# Mutating a nanobody against a Sulfurovum leucine-rich repeat protein

The target was a leucine-rich repeat-containing protein from Sulfurovum.

Target sequence: MHKQALEKIALCKKKKLTYLDLSGLGLTEVPSELAALIWLETLSLSDNHISDITPLSSLKKLHKLSLSHNRISDLSPLSSHAKMKFLFIQENHITNITPLHHLTALKKVVAHNNHIQDVTSLTSQQNLVYLDLKDNPIQDVNILNTFSNLLVIKI

Starting nanobody, numbered sequentially along the chain: QVKLQESGGGLVQPGGSLRLSCASSVPISSINIMGWYRQAPGKQRELVAGINKSGGIGYADSVKGRFTISRDDAKNTVFLQMNSLTTEDTAVYYCNALILGGRSALHYWGQGTQVTVSS

Computed backbone of the complex, before any changes:
Amino acid sequence: MHKQALEKIALCKKKKLTYLDLSGLGLTEVPSELAALIWLETLSLSDNHISDITPLSSLKKLHKLSLSHNRISDLSPLSSHAKMKFLFIQENHITNITPLHHLTALKKVVAHNNHIQDVTSLTSQQNLVYLDLKDNPIQDVNILNTFSNLLVIKI
Amino acid sequence: QVKLQESGGGLVQPGGSLRLSCASSVPISSINIMGWYRQAPGKQRELVAGINKSGGIGYADSVKGRFTISRDDAKNTVFLQMNSLTTEDTAVYYCNALILGGRSALHYWGQGTQVTVSS
Repeated sequence: MHKQALEKIALCKKKKLTYLDLSGLGLTEVPSELAALIWLETLSLSDNHISDITPLSSLKKLHKLSLSHNRISDLSPLSSHAKMKFLFIQENHITNITPLHHLTALKKVVAHNNHIQDVTSLTSQQNLVYLDLKDNPIQDVNILNTFSNLLVIKI
Repeated sequence: QVKLQESGGGLVQPGGSLRLSCASSVPISSINIMGWYRQAPGKQRELVAGINKSGGIGYADSVKGRFTISRDDAKNTVFLQMNSLTTEDTAVYYCNALILGGRSALHYWGQGTQVTVSS
């Protein structure tokens, strides 16, 4: 467990900060101490070596989350994050985005450089404005016509 | 194939206004998203404003409150009204049309129109 990450978590907890940046720390796992920071609104874990994001399941107040450039394949810990607006999951090993189905507050999703084929689970994201799916094997883009607010699409 | 022709660029002083037009060779009612992008020297092309066929409109944070996108389906034209211009708005402005079909998302670009804001 990276010592710098624990120090940042402890400071965040002491001061009740709503923002925490744990990017670029060489983390191979999410520190379990992070799960106690239930007030967090913004979290970055980008540029690490993380595969298991289970500790994030308790962080229900997140509006903005970056998981970019990790080794993540399973998004199920995010399935109930109803306040999520900005999600950055690019450069991972993701194939299944059905856990995002109920995240109806999403406005921006950046998911380029994954293995996503099926985007039908996004049909309920009526607030979605920006969607980046570049460098994914997307099978059918016509479902994106059902999004009334979508303005930027990268495929 | 969609052809886009921008017009309305030019030289303007800070605080001034310009109105850009983008004429489409096909009915804009058939285009999923029309947008204005800009590219300043040495920078990447960035979205300025977009309008989709359902009437959704969005703006880059740097232009909110100063720029207005609109469309006229009868004229097959999308407009960008640019007010309170600053030197940071100097760029080539490009019109973009996005058409979704089957397994593809196709972008069509105009040739661009220069906007220069200088005293």

All structures and binding effects here were computed, and experiments would be needed to confirm them.

## I33K, G50T and H107V

Changing I to K at position 33 (CDR1), G to T at 50 (CDR2) and H to V at 107 (CDR3) was predicted to weaken binding. Neither nanobody had a reliable pose, so contacts offered no explanation. The starting sequence remained the working design.

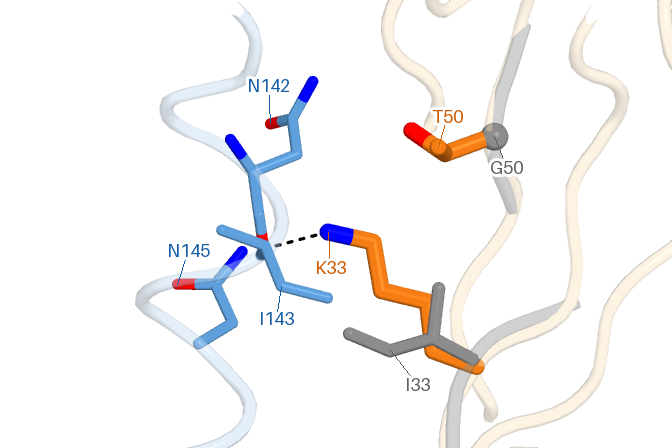
I33K and G50T near target N142, I143 and N145, with the old binder laid onto the new pose; old side chains are gray, new ones orange and target residues blue. The close-ups each come from a single predicted structure, whose polar contacts are dashed; the text follows the consensus of the predictions, so the two can differ.

## S104G

The next mutant carried S to G at position 104 in CDR3. Predicted affinity worsened. Glycine loosens a loop, but with both poses uncertain the cause was unclear, and the mutation was dropped.

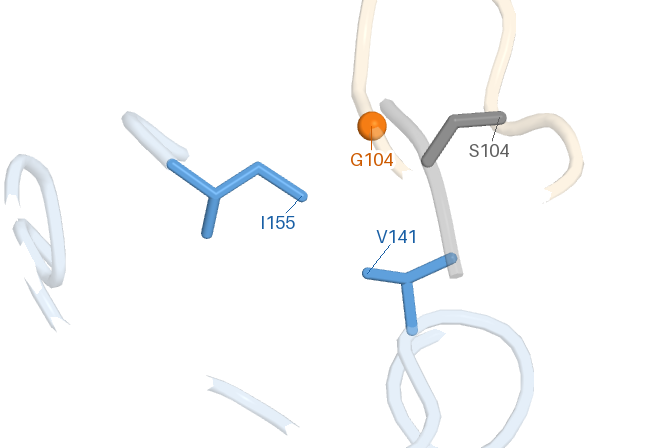
S104G with target V141 and I155.

## G102R and H107Y

Between the working design and a CDR3 mutant with G to R at position 102 and H to Y at 107, the better predicted binder was the mutant. A credible pose emerged: the backbone of R102 hydrogen-bonded to that of target V141, and Y107 bonded to the backbone of target strand residue I153.

Replacing glycine may have steadied the loop, while tyrosine offered a longer reach to exposed backbone. Their contributions could not be separated, and both entered the working design.

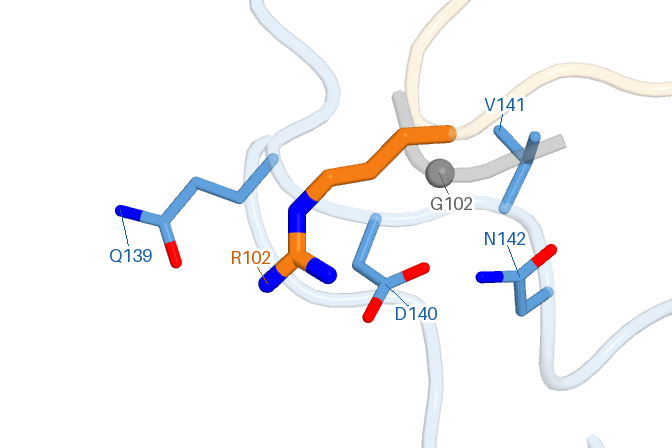
G102R with target Q139, D140, V141 and N142.

## L100F

With L to F at position 100 in CDR3, modelled binding was weaker than for the working design. The leucine had nestled against target L144 and I153, whereas the mutant had no dependable pose. Phenylalanine is also hydrophobic, so shape probably mattered here. Leucine stayed.

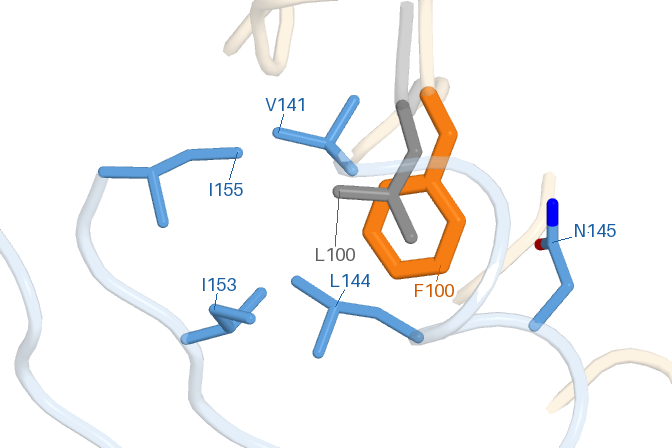
L100F with target V141, L144, N145, I153 and I155.

## I51M, L100Y and R103D

Introducing I to M at position 51 (CDR2), L to Y at 100 and R to D at 103 (CDR3) was expected to reduce binding. I51 had only grazed target L151, and R103 target Q139 and V141, but L100 had packed against target L144 and I153. The pose became uncertain and the mutant was set aside. Another ring at 100 was a plausible cause, as was the charge reversal near target D140.

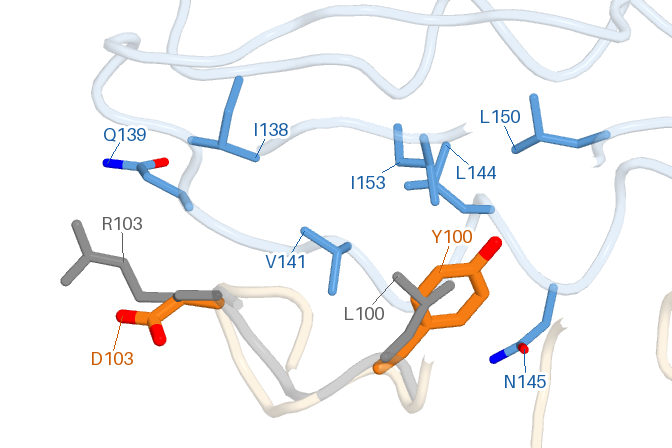
L100Y and R103D with target I138, Q139, V141, L144, N145, L150 and I153.

## G58K and A105G

This mutant combined G to K at position 58 (CDR2) with A to G at 105 (CDR3). Computed affinity fell sharply, and no reliable pose remained. G58 had brushed target L151, and A105 had rested on target I155. A long, charged side chain beside one hydrophobic residue, or a missing methyl group beside the other, could have been responsible. Neither mutation was kept.

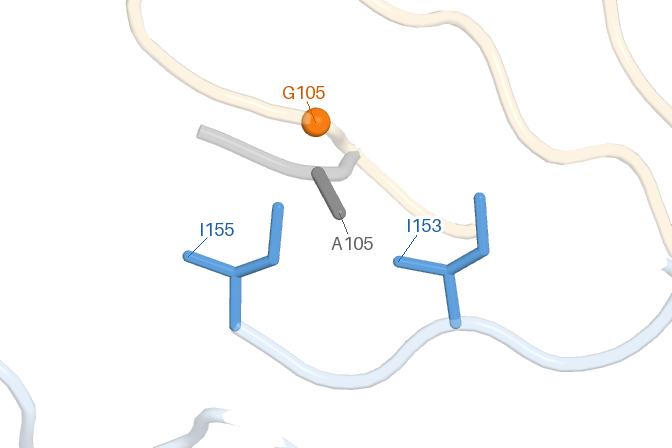
A105G with target I153 and I155, the mutant laid onto the earlier design's pose.

## N52F and G101A

Set against N to F at position 52 (CDR2) with G to A at 101 (CDR3), the working design was by far the better predicted binder and was retained. N52 had hydrogen-bonded to the backbone of target S148 and L150 while packing against target L151. G101 had lightly touched target V141 and N142. The mutant lacked a clear pose, perhaps because phenylalanine cannot replace an amide's hydrogen bonds.

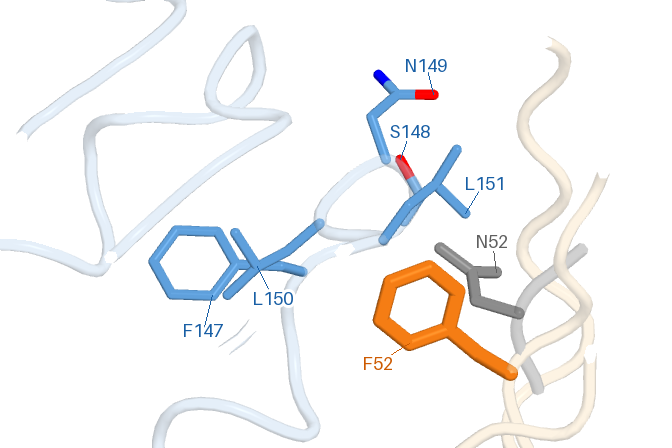
N52F with target F147, S148, N149, L150 and L151.

## N52Y

With only N to Y at position 52, predicted binding was much weaker than for the working design, and the pose was again unreliable. A mutation at this position alone was therefore enough to upset the model. Tyrosine can form hydrogen bonds, but its hydroxyl lies beyond a bulky ring, probably too far out to meet the backbone of target S148 and L150 as the compact amide had. Asparagine stayed.

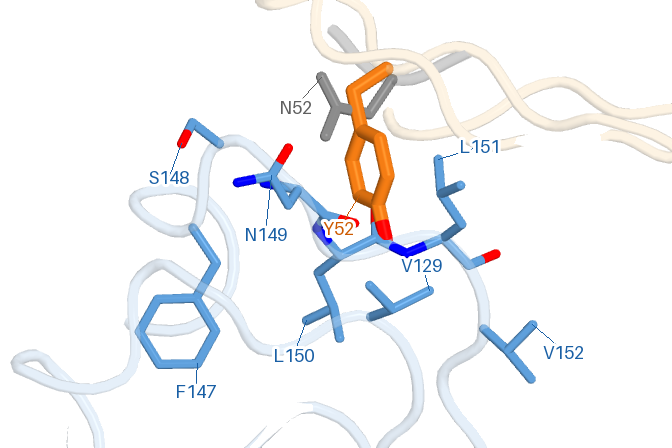
N52Y with target V129, F147, S148, N149, L150, L151 and V152, the mutant laid onto the earlier design's pose.

## L98E and R102M

Changing L to E at position 98 and R to M at 102, both in CDR3, was predicted to weaken binding greatly. L98 had packed against target I153, and R102 had made its backbone bond to target V141. The mutant could not be placed with confidence and was discarded. A carboxylate against isoleucine would be costly, although the loss of arginine may also have mattered.

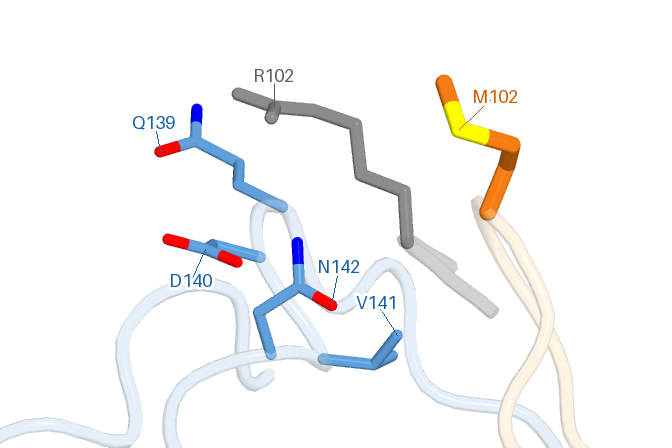
R102M with target Q139, D140, V141 and N142.

## R102Y

Here the only mutation was R to Y at position 102. Modelled affinity declined. The backbone bond to target V141 gave way to glancing contact with target V141 and N142. Elsewhere, binder L47 gained packing on target V152 and Y107 gained a bond to the backbone of target I155, apparently without compensating.

A side chain can influence a backbone bond by shaping its loop, and arginine may also have suited the nearby acidic target D140. R102 was retained.

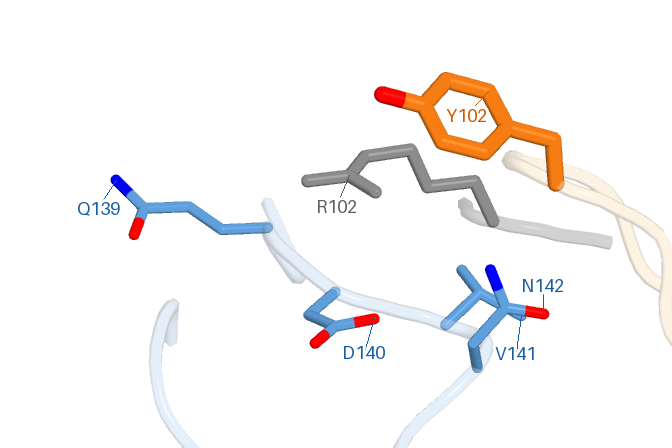
R102Y with target Q139, D140, V141 and N142.

## L100I, G101S and Y107R

Between the working design and a mutant with L to I at position 100, G to S at 101 and Y to R at 107, the predictions favored the working design, which stood unchanged. The mutant had no trustworthy pose. It had altered the leucine on target L144 and I153, the tyrosine bonded to target I153, and the glycine skimming target V141 and N142. Isoleucine branches closer to the backbone than leucine and may have fitted poorly, but its effect was not isolated.

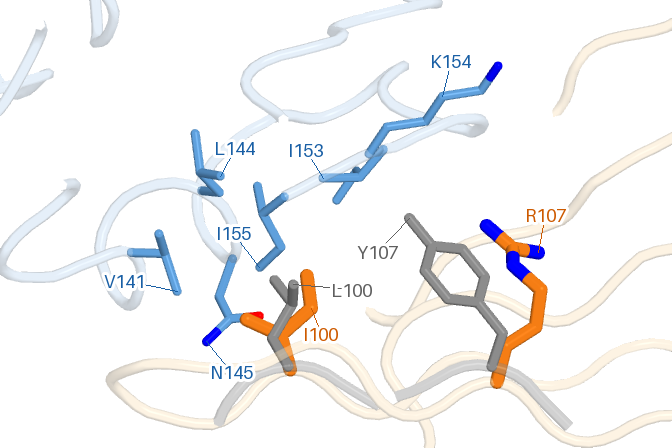
L100I and Y107R with target V141, L144, N145, I153, K154 and I155.

## N52H, R103G and Y107E

With N to H at position 52, R to G at 103 and Y to E at 107, computed binding was far weaker than for the working design. R103 had made only faint contact, but N52 and Y107 had both bonded to target backbone. No convincing pose survived, and the mutant was dropped. Histidine was another ring at 52, and glutamate cannot ordinarily donate a hydrogen bond as tyrosine does, so either could have contributed.

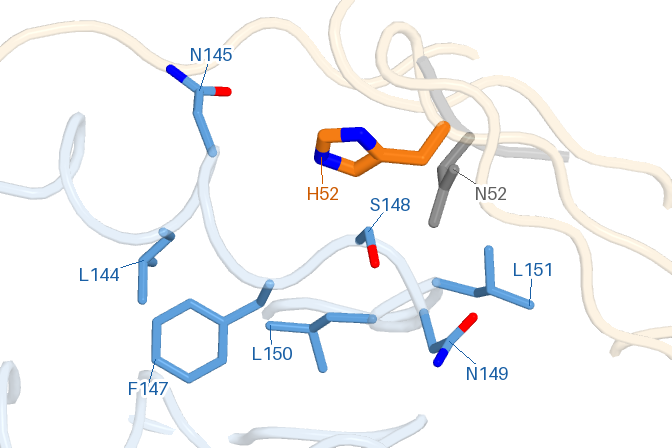
N52H with target L144, N145, F147, S148, N149, L150 and L151.

## S54L

Changing S to L at position 54 in CDR2 was predicted to strengthen binding greatly. Serine had packed against target S148 alone. Leucine kept that contact and also reached T146 in the target's short helix. The larger nonpolar side chain probably buried more surface, since even threonine offers a methyl group for packing. This mutant became the working design.

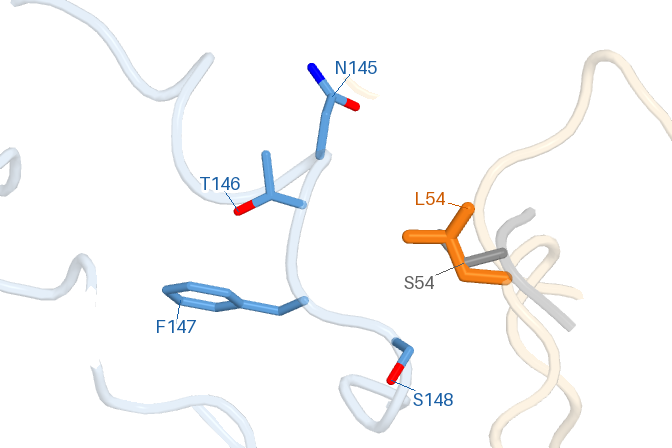
S54L with target N145, T146, F147 and S148.

## S104G in the L54 background

S to G at position 104 was tested again, now alongside R102, Y107 and L54. Predicted affinity worsened. Both residues made only marginal contact with target V141 and I155, so the contacts did not explain the loss. Added flexibility in CDR3 was a possible cause, and serine stayed.

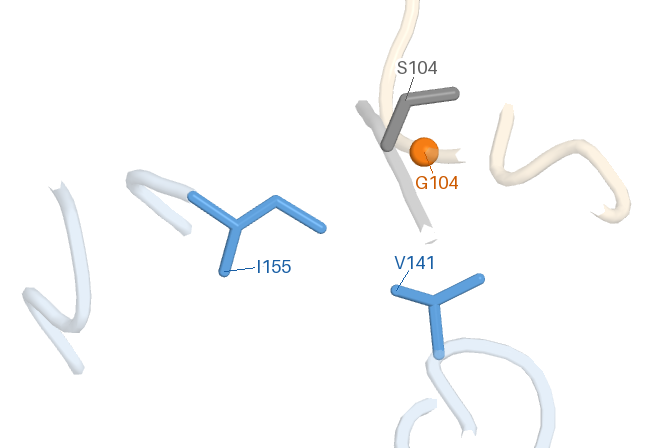
S104G with target V141 and I155.

## S104G and L106A

Compared with a mutant carrying S to G at position 104 and L to A at 106 in CDR3, the working design was the better predicted binder and was kept. Position 104 still only grazed target V141 and I155, and neither residue at 106 made a lasting contact. However, the backbone bond between binder R102 and target V141 disappeared, suggesting that the loop had shifted or loosened.

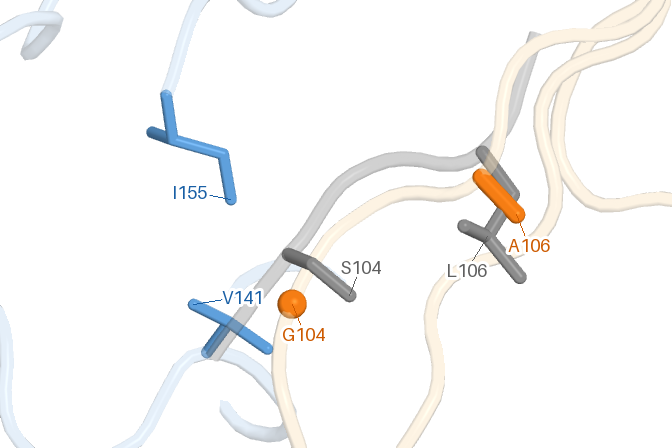
S104G and L106A with target V141 and I155.

## L98V, G101L and L106A

With L to V at position 98, G to L at 101 and L to A at 106, modelled binding was stronger than for the working design. The mutated residues themselves did not explain this. V98 only brushed target I153, where leucine had packed. Position 101 still just skimmed target V141, and 106 still had no steady partner.

Elsewhere, binder N52 regained packing on target L151, Y107 gained a bond to the backbone of target I155, and I33 lost its packing on target I153. The nanobody may have settled slightly differently. No single mutation could be credited, and all three were carried forward.

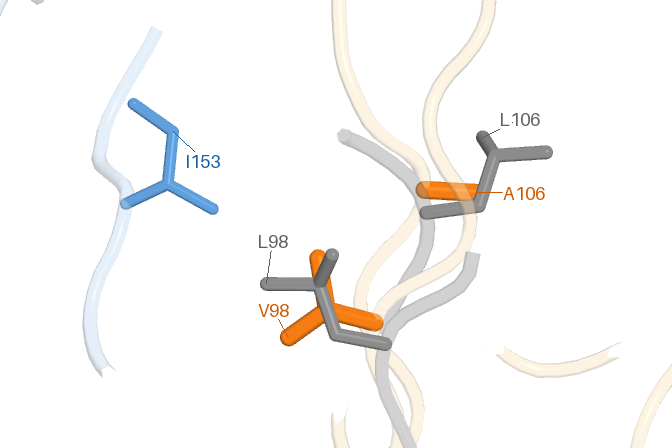
L98V and L106A with target I153.

## G56Y, R103K and A105K

Introducing G to Y at position 56 (CDR2), R to K at 103 and A to K at 105 was expected to weaken binding severely. By now R103 packed against target Q139 and hydrogen-bonded to its backbone. G56 lightly touched target S148 and L151, and A105 target I155. The mutant had no reliable pose and was not adopted. Lysine may have been a poor substitute for arginine's broad guanidinium group, or the larger residues at 56 and 105 may have crowded the interface.

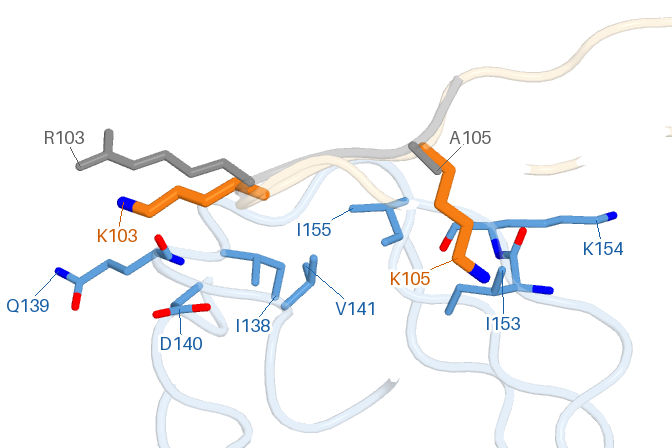
A105K and R103K with target I138, Q139, D140, V141, I153, K154 and I155, the mutant laid onto the earlier design's pose.

## The resulting nanobody

The best design overall carried S54L, L98V, G101L, G102R, L106A and H107Y. It was predicted to bind far better than the starting nanobody, with a confidently modelled interface.

Final sequence: QVKLQESGGGLVQPGGSLRLSCASSVPISSINIMGWYRQAPGKQRELVAGINKLGGIGYADSVKGRFTISRDDAKNTVFLQMNSLTTEDTAVYYCNAVILLRRSAAYYWGQGTQVTVSS

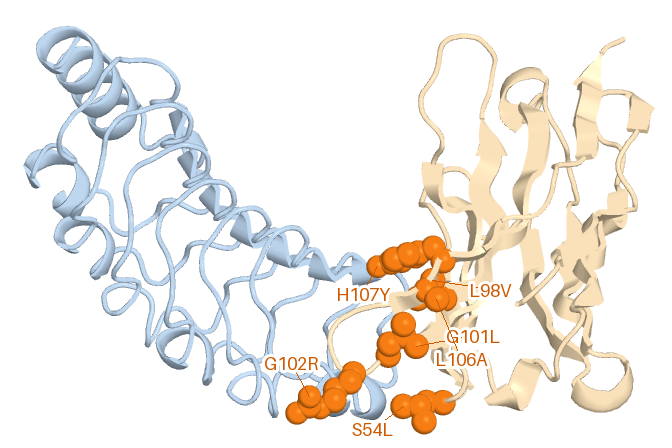
The whole final complex, with the target pale blue, the binder pale orange and side chains that differ from the start as orange spheres.

## What the target asked of a binder

The predictions favored a binder that combined hydrogen bonds to exposed backbone with nonpolar packing along the target's C-terminal stretch, from I138 to I155.

The backbone bonds came from a compact amide at binder position 52 (to target S148 and L150), arginine at 102 (through its own backbone, to target V141), arginine at 103 (to target Q139) and tyrosine at 107 (to target I153 and I155). Binder N32 added a hydrogen bond to target N145.

For packing, the models favored aliphatic side chains. Binder L100 lay on target L144, N145 and I153, and binder I33 on target L150 and L151. Binder L54, the clearest gain from a single mutation, covered target T146 and S148.

The predictions disfavored aromatic rings at binder positions 52, 100 and 102, and glycine at 104. New charges at 58, 98 or 105, beside hydrophobic target residues, also accompanied large predicted losses, although that evidence came only from combined mutations.